# Side-chain choices in a minibinder against a putative pterin-4-alpha-carbinolamine dehydratase

The binder covers a mostly helical surface of its target, a bacterial putative pterin-4-alpha-carbinolamine dehydratase. Aromatic and aliphatic side chains lie among small residues there, with lysines, arginines and a tyrosine-bearing loop nearby.

Target sequence: MPELLTSTAKEFALAELPHWTLSEDGNAIERTFTFRSFARAFGFMASTAILAEKMNHHPTWTNTYNKVDVLLTTHDAGGLTELDFKLARKLDRLCEA

Starting binder, 85 residues: DLEDQKELVKLVREFFKKFGRKAFKEVYKKNGPGHKELSDKEIKKAYKEAKRETVKNVKSLIKKDDGEVSEEVEEEFKEILKEDN

The predicted pose of the binder on its target:
Amino acid sequence: MPELLTSTAKEFALAELPHWTLSEDGNAIERTFTFRSFARAFGFMASTAILAEKMNHHPTWTNTYNKVDVLLTTHDAGGLTELDFKLARKLDRLCEA
Amino acid sequence: DLEDQKELVKLVREFFKKFGRKAFKEVYKKNGPGHKELSDKEIKKAYKEAKRETVKNVKSLIKKDDGEVSEEVEEEFKEILKEDN
Repeated sequence: MPELLTSTAKEFALAELPHWTLSEDGNAIERTFTFRSFARAFGFMASTAILAEKMNHHPTWTNTYNKVDVLLTTHDAGGLTELDFKLARKLDRLCEA
Repeated sequence: DLEDQKELVKLVREFFKKFGRKAFKEVYKKNGPGHKELSDKEIKKAYKEAKRETVKNVKSLIKKDDGEVSEEVEEEFKEILKEDN
């Protein structure tokens, strides 16, 4: 099981992820992805689900039309681990501006 | 590696075999732009777009990890895109 990250480690990791924000309690990172259509938002969610299954690490999320609100945390660790940042980086690569 | 690529394409194929146009229409009704009524033709078009986006996204991950998508896996993705679900 990956280790909980210190506050300093989280700040350094977030510096490389400019579209993600730290939650108020410091235990999750969040990003809203916006797409040109529902079909593209669905494509993002479908590919994310496939990736999550392969990684055995899953997001918490909400979809509204062309938007997907994503929250990443490691529930078993009670906060943020390297797995959350690994998934965030992969989700950024799935997204197109 | 090739075995990882084969696993990913298998997961994509299984996803769309279970999640066809009928299921997509229901998700669209709940989560899509609720003020627009889409015809069956428009739903089919949106579903094909969603499938294309899914395949594109998964191939992008493969290219990042492995440098390229193997010819065998490329053909599998092409077949998935042609399937009428």

All structures and binding effects described here are computed predictions, and none has been measured. Each variant makes replacements in the binder and is compared with the reference, the best design up to that point.

## 1. Asp4→Glu

Asp4, in the binder's first helix, forms a salt bridge with target Lys54. Does a longer acid make a difference?

Prediction: Binding is about the same, and the starting design remains the reference. Glu4 makes the same salt bridge, so either length seems able to reach the flexible lysine.

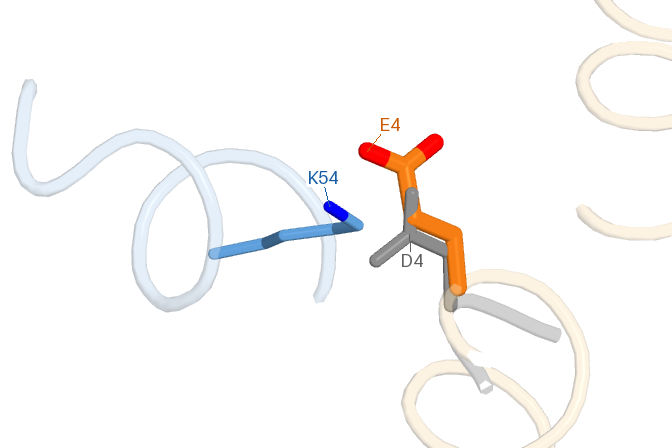
Asp4→Glu beside target Lys54, with the old side chain gray, the new one orange and the target blue. In every panel, a dashed line is a polar contact in that particular model; the description keeps to bonds found in a majority of the models.

## 2. Glu37→Lys and Glu71→Pro

Neither Glu37, in a binder loop, nor Glu71, in the fourth helix, has a lasting contact with the target. What follows from replacing both?

Prediction: The calculation has no real preference, and the pair is not kept. Both new residues also stay clear of the target, which probably explains the indifference.

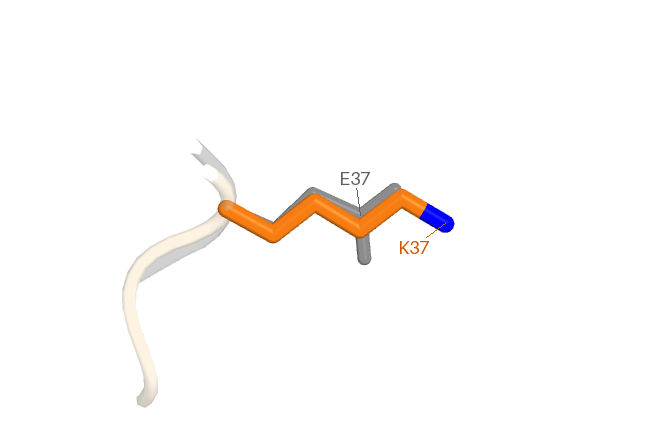
Glu37→Lys, with no target residue near enough to show.

## 3. Lys10→Ala

Lys10 sits in the binder's first helix without a steady target partner. What if it is trimmed to alanine?

Prediction: Expected binding is essentially unchanged, so lysine stays. Ala10 finds no partner either, suggesting that the interface makes little use of this position.

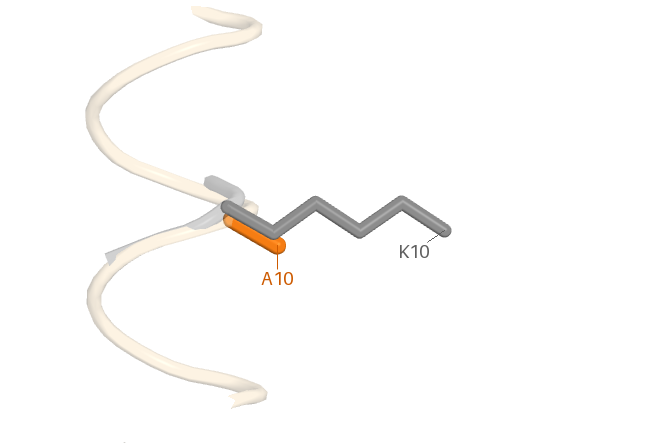
Lys10→Ala, with no target residue within drawing range.

## 4. Glu53→Gln and Ser70→Asp

In the binder's third helix, Glu53 lies against target Arg40 in a salt bridge, while loop residue Ser70 is off the interface. How does the double replacement fare?

Prediction: It ranks level with the reference and is set aside. Gln53 hydrogen-bonds to target Arg40 and touches Gly43, which may make up for the lost charge pair. Asp70 does not engage the target.

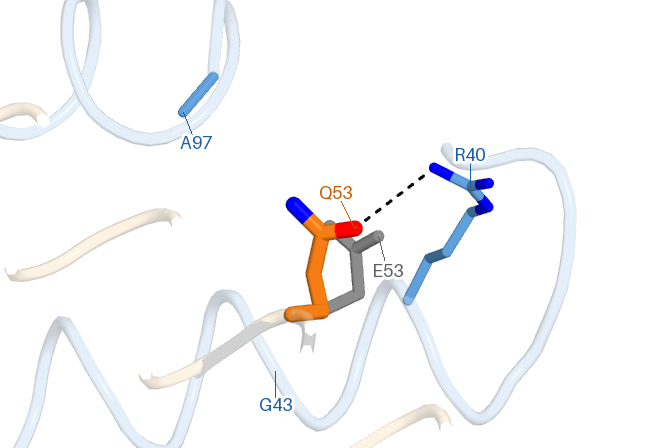
Glu53→Gln with target Arg40, Gly43 and Ala97.

## 5. Asp65→Glu

Asp65, in the binder's third helix, pairs with target Lys90. What does one more methylene group do here?

Prediction: Predicted binding is stronger, and this variant becomes the reference. Glu65 forms salt bridges with both Lys90 and Arg93 of the target, so the gain plausibly comes from its longer reach. Next door, binder Lys64 gains a hydrogen bond to the backbone of that arginine.

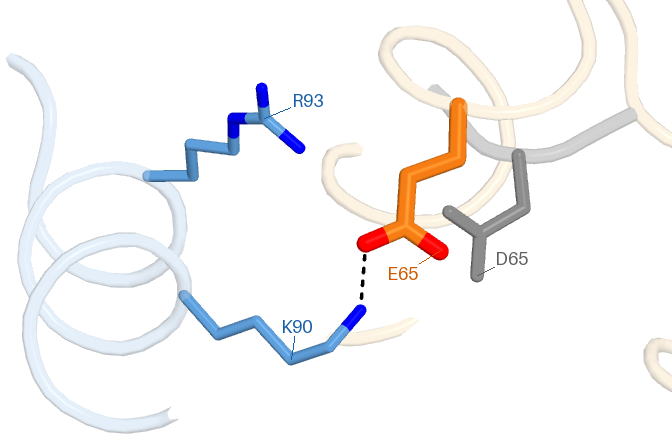
Asp65→Glu with target Lys90 and Arg93.

## 6. Ala50→Ser and Thr54→Asn

On the binder's third helix, Ala50 rests on target Ala39 and Phe42. Binder Thr54 touches target Ala46 and has a backbone hydrogen bond with Ser47. How do more polar residues compare?

Prediction: Computed binding hardly moves, and neither is adopted. Ser50 gives up target Phe42 but hydrogen-bonds to the backbone of Ala39 and Gly43. Asn54 meets target Gly43, Ala46 and Ser47, adding a hydrogen bond to the serine. The new bonds may just repay the cost of taking polar groups out of water.

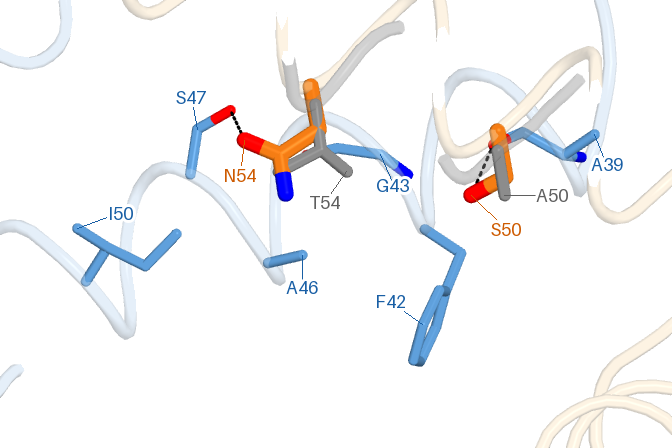
Ala50→Ser and Thr54→Asn among target Ala39, Phe42, Gly43, Ala46 and Ser47.

## 7. Glu7→Trp and Leu61→Tyr

Glu7, in the binder's first helix, forms a salt bridge with target Lys54. Leu61, in its third, nestles against target Leu51, Arg93 and Leu94. What happens with aromatic rings at both sites?

Prediction: The variant is predicted to bind more weakly and is dropped. Trp7 touches target Lys54 without a charge pair. Tyr61 keeps target Leu51 and hydrogen-bonds to Lys90 but leaves Arg93 and Leu94, while binder Glu65 loses its bridge to that lysine. Either replacement could be responsible.

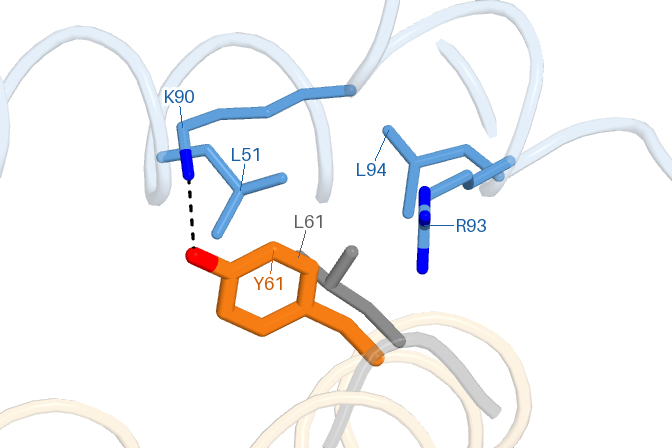
Leu61→Tyr with target Leu51, Lys90, Arg93 and Leu94.

## 8. Phe19→Val

Phe19, in the loop after the binder's first helix, leans on target Phe42. Does the size of this side chain matter?

Prediction: The two designs are expected to bind similarly, and the reference stands. Val19 only grazes target Phe42, which suggests that the ring's contact contributes little.

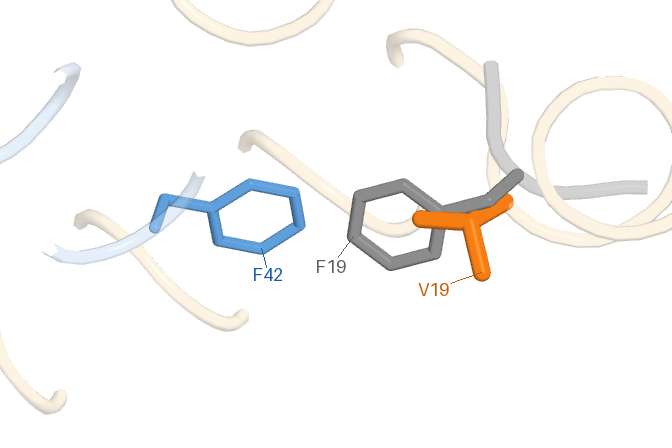
Phe19→Val beside target Phe42.

## 9. Asn31→Leu and Lys56→Trp

Asn31, in the binder's second helix, touches target Phe38, hydrogen-bonds to Asn63 and pairs backbone to backbone with Tyr65. Binder Lys56, in the third helix, sits near the like charge of target Arg40. What if both become hydrophobic?

Prediction: The calculation strongly disfavors the pair, which is discarded. Leu31 loses the bond to target Asn63 while keeping its other contacts, and Trp56 reaches target Ala97. The missing hydrogen bond is a plausible cost, but this variant cannot apportion the loss.

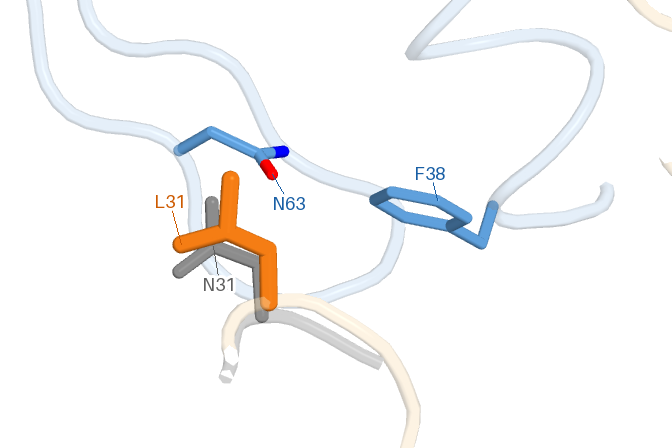
Asn31→Leu with target Phe38 and Asn63.

## 10. Thr54→Leu

Binder Thr54 faces target Ala46 and Ser47, both small residues. How does leucine behave in its place?

Prediction: Predicted binding is far weaker, so threonine stays. Leu54 spreads over target Gly43, Ala46, Ser47 and Ile50, yet binder Phe15 loses target Ile50 and binder Ala50 loses target Phe42. Since asparagine is tolerated in variant 6, the bulkier, nonpolar leucine may be wedging apart closely set helices.

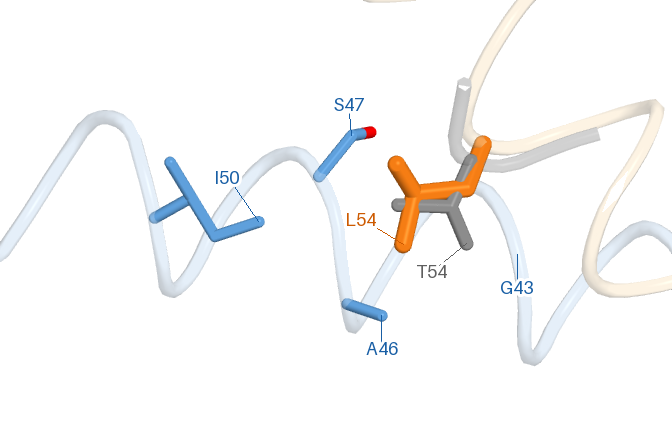
Thr54→Leu with target Gly43, Ala46, Ser47 and Ile50.

## 11. Glu49→Tyr

Glu49, in the binder's third helix, lies against target Ala39. What does tyrosine change?

Prediction: Modelled binding stays much as it is, and glutamate is retained. Tyr49 keeps the contact and hydrogen-bonds to target Arg40, an addition that apparently brings little net benefit.

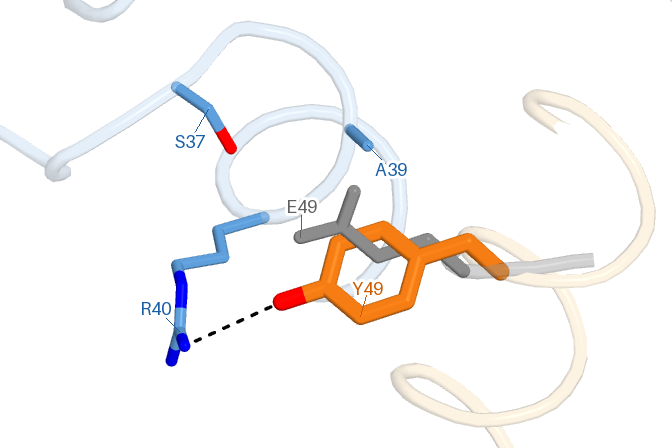
Glu49→Tyr with target Ser37, Ala39 and Arg40.

## 12. Asn31→Leu

Binder Asn31 contacts target Phe38, Asn63 and Tyr65. What is the effect of leucine here on its own?

Prediction: This variant is predicted to bind worse and is not kept. Leu31 still touches target Phe38, but the hydrogen bonds to Asn63 and Tyr65 are gone, pointing to a polar anchoring role for asparagine. The steeper drop in variant 9 suggests that Lys56→Trp adds a penalty there.

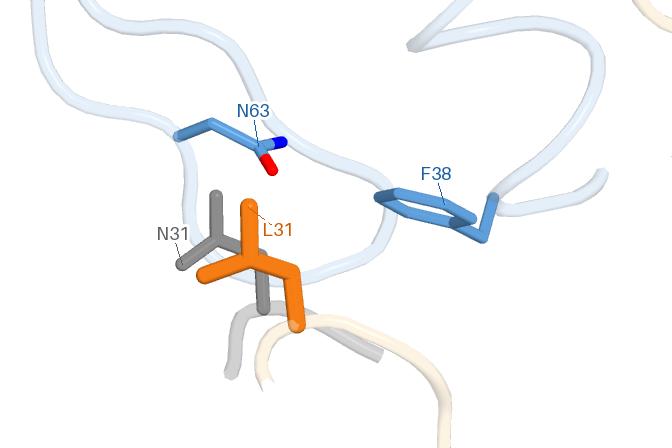
Asn31→Leu beside target Phe38 and Asn63.

## 13. Leu61→Lys

Binder Leu61 covers target Leu51, Arg93 and Leu94. How does the site respond to a positive charge?

Prediction: Binding is computed to be much weaker, and leucine remains. Lys61 keeps only Leu51 of those target partners and comes close to target Lys90. Charge repulsion and lost hydrophobic packing probably both contribute.

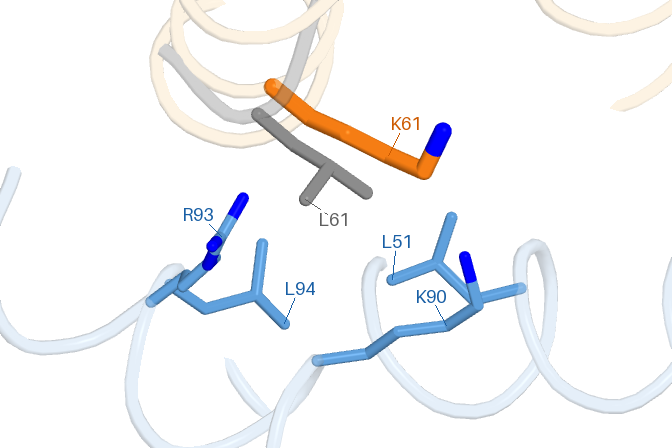
Leu61→Lys with target Leu51, Lys90, Arg93 and Leu94.

## 14. Phe15→Asn

From the binder's first helix, Phe15 spans target Phe42, Ala46 and Ile50. What comes of exchanging the ring for a small amide?

Prediction: The replacement is heavily disfavored by the calculation and left behind. Asn15 merely brushes target Ala46, and it seems too short and polar to cover this hydrophobic patch.

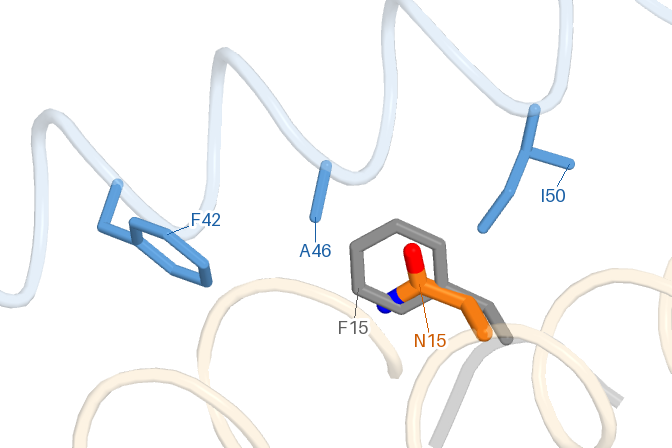
Phe15→Asn with target Phe42, Ala46 and Ile50.

## 15. Phe24→Gly and Val58→Gln

Phe24, in the binder's second helix, meets target Phe38 and Phe42. Val58, in its third, touches target Ser47. How does the design fare with both replaced?

Prediction: It is predicted to bind far worse, and the reference holds. The binder cannot be placed reliably on the target, so no new contacts can be described. Glycine removes an aromatic contact and may loosen the helix, while glutamine may fit poorly, but their effects cannot be separated.

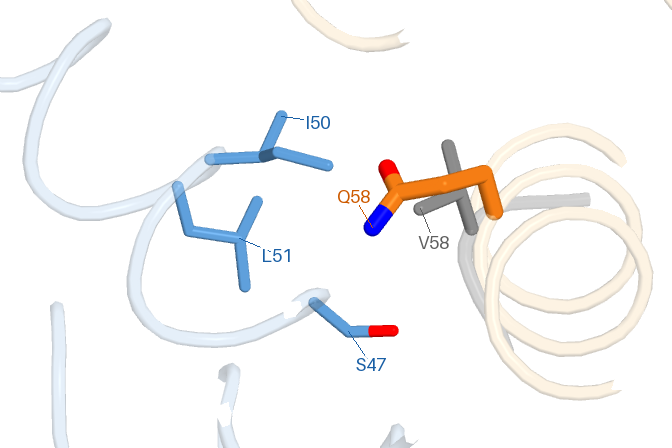
Val58→Gln with target Ser47, Ile50 and Leu51.

## 16. Ser60→Glu

Ser60, in the binder's third helix, has no consistent contact with the target. Does an acid here alter anything?

Prediction: Expected binding is weaker, so serine is kept. Glu60 reaches target Ala97, but the contacts do not explain the decline.

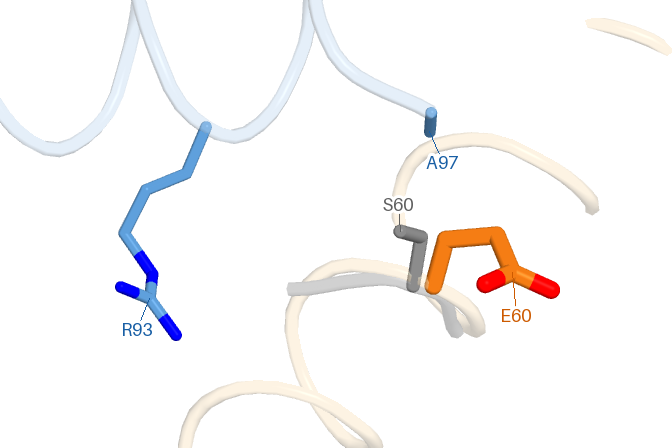
Ser60→Glu with target Arg93 and Ala97.

## 17. Gly32→Ser

Gly32, in the loop after the binder's second helix, only skims target Phe38 and Tyr65. What does giving it a side chain do?

Prediction: The variant is predicted to bind more tightly and takes over as the reference. Ser32 and binder His35 both settle against target Tyr65, while binder Pro33 leaves it. Binder Lys56 also gains a hydrogen bond to the backbone of target Ala97. Serine, being less flexible than glycine, may favor a loop shape that suits the tyrosine.

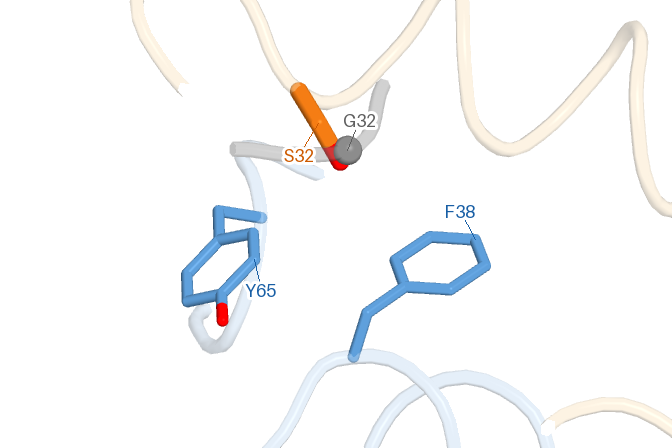
Gly32→Ser with target Phe38 and Tyr65.

## 18. Phe19→Ile and Val58→Ile

Binder Phe19 rests on target Phe42, and in this reference binder Val58 scarcely reaches target Ser47. What if both become isoleucine?

Prediction: The calculation favors the pair, and both enter the reference. Ile19 maintains the contact with target Phe42, Ile58 sits against target Ser47, and binder Thr54 gains a hydrogen bond to the backbone of target Gly43. A closer overall fit is a likely reason, though neither replacement is tested alone.

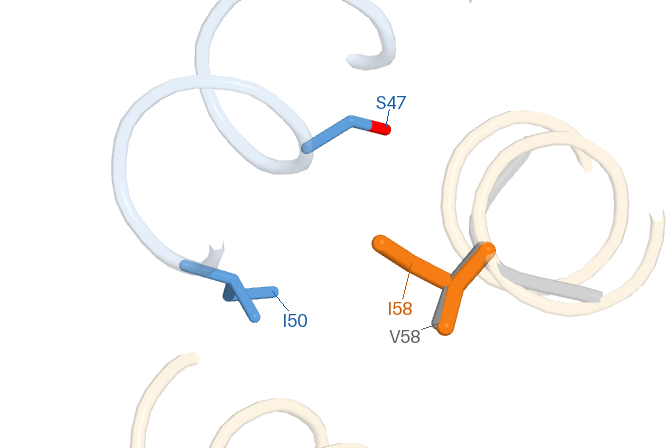
Val58→Ile with target Ser47 and Ile50.

## 19. Phe15→Tyr

Binder Phe15 lies across target Phe42, Ala46 and Ile50. Does a hydroxyl on its ring matter?

Prediction: There is no appreciable change in computed binding, and phenylalanine stays. Tyr15 trades target Phe42 for Ala49 while keeping Ala46 and Ile50. Set beside the asparagine result, this suggests that a large ring matters more than its exact placement.

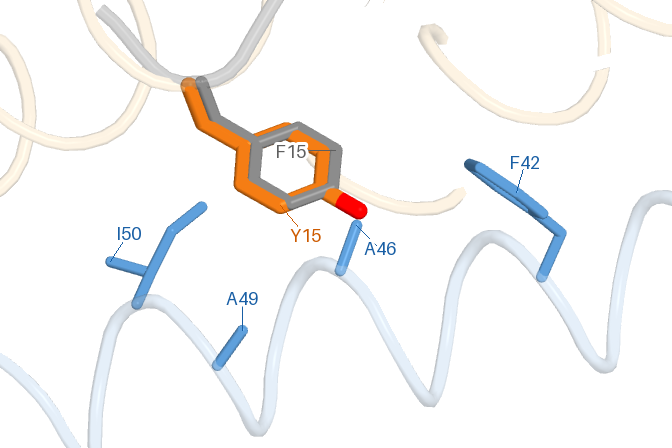
Phe15→Tyr with target Phe42, Ala46, Ala49 and Ile50.

## What does this target want from a binder?

The best design is variant 18, which carries Phe19→Ile, Gly32→Ser, Val58→Ile and Asp65→Glu. It is predicted to bind far better than the starting design, and its interface is modelled with confidence.

Final sequence: DLEDQKELVKLVREFFKKIGRKAFKEVYKKNSPGHKELSDKEIKKAYKEAKRETVKNIKSLIKKEDGEVSEEVEEEFKEILKEDN

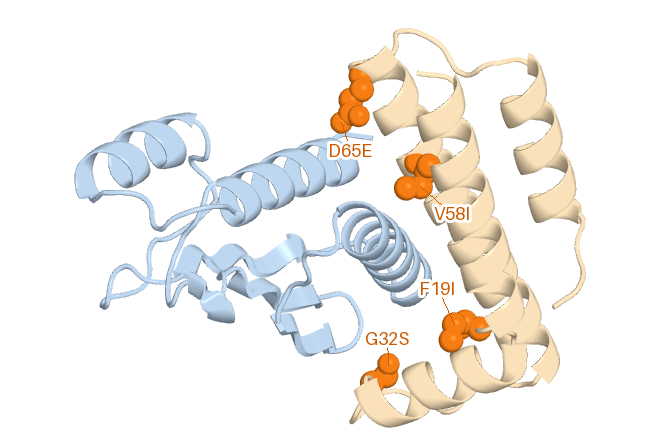
The final complex, with the target pale blue, the binder pale orange and side chains that differ from the start as orange spheres.

The predictions favor hydrophobic cover for the target's helical face: an aromatic ring at binder position 15 over target Ala46 and Ile50, and leucine at 61 against target Leu51 and Leu94. Binder Phe24, on target Phe38 and Phe42, and the isoleucines at 19 and 58 fit this pattern, although their support comes from paired replacements.

Among polar binder residues, the calculation prefers asparagine at 31 to hydrogen-bond with target Asn63, serine at 32 beside target Tyr65, and glutamate at 65 to reach target Lys90 and Arg93. Binder position 54 appears to need a compact polar residue such as threonine.

The predictions argue against a small polar residue at binder position 15, leucine at 31 or 54, glutamate at 60 and lysine at 61. They also disfavor glycine at 24 combined with glutamine at 58, and tryptophan at 7 combined with tyrosine at 61.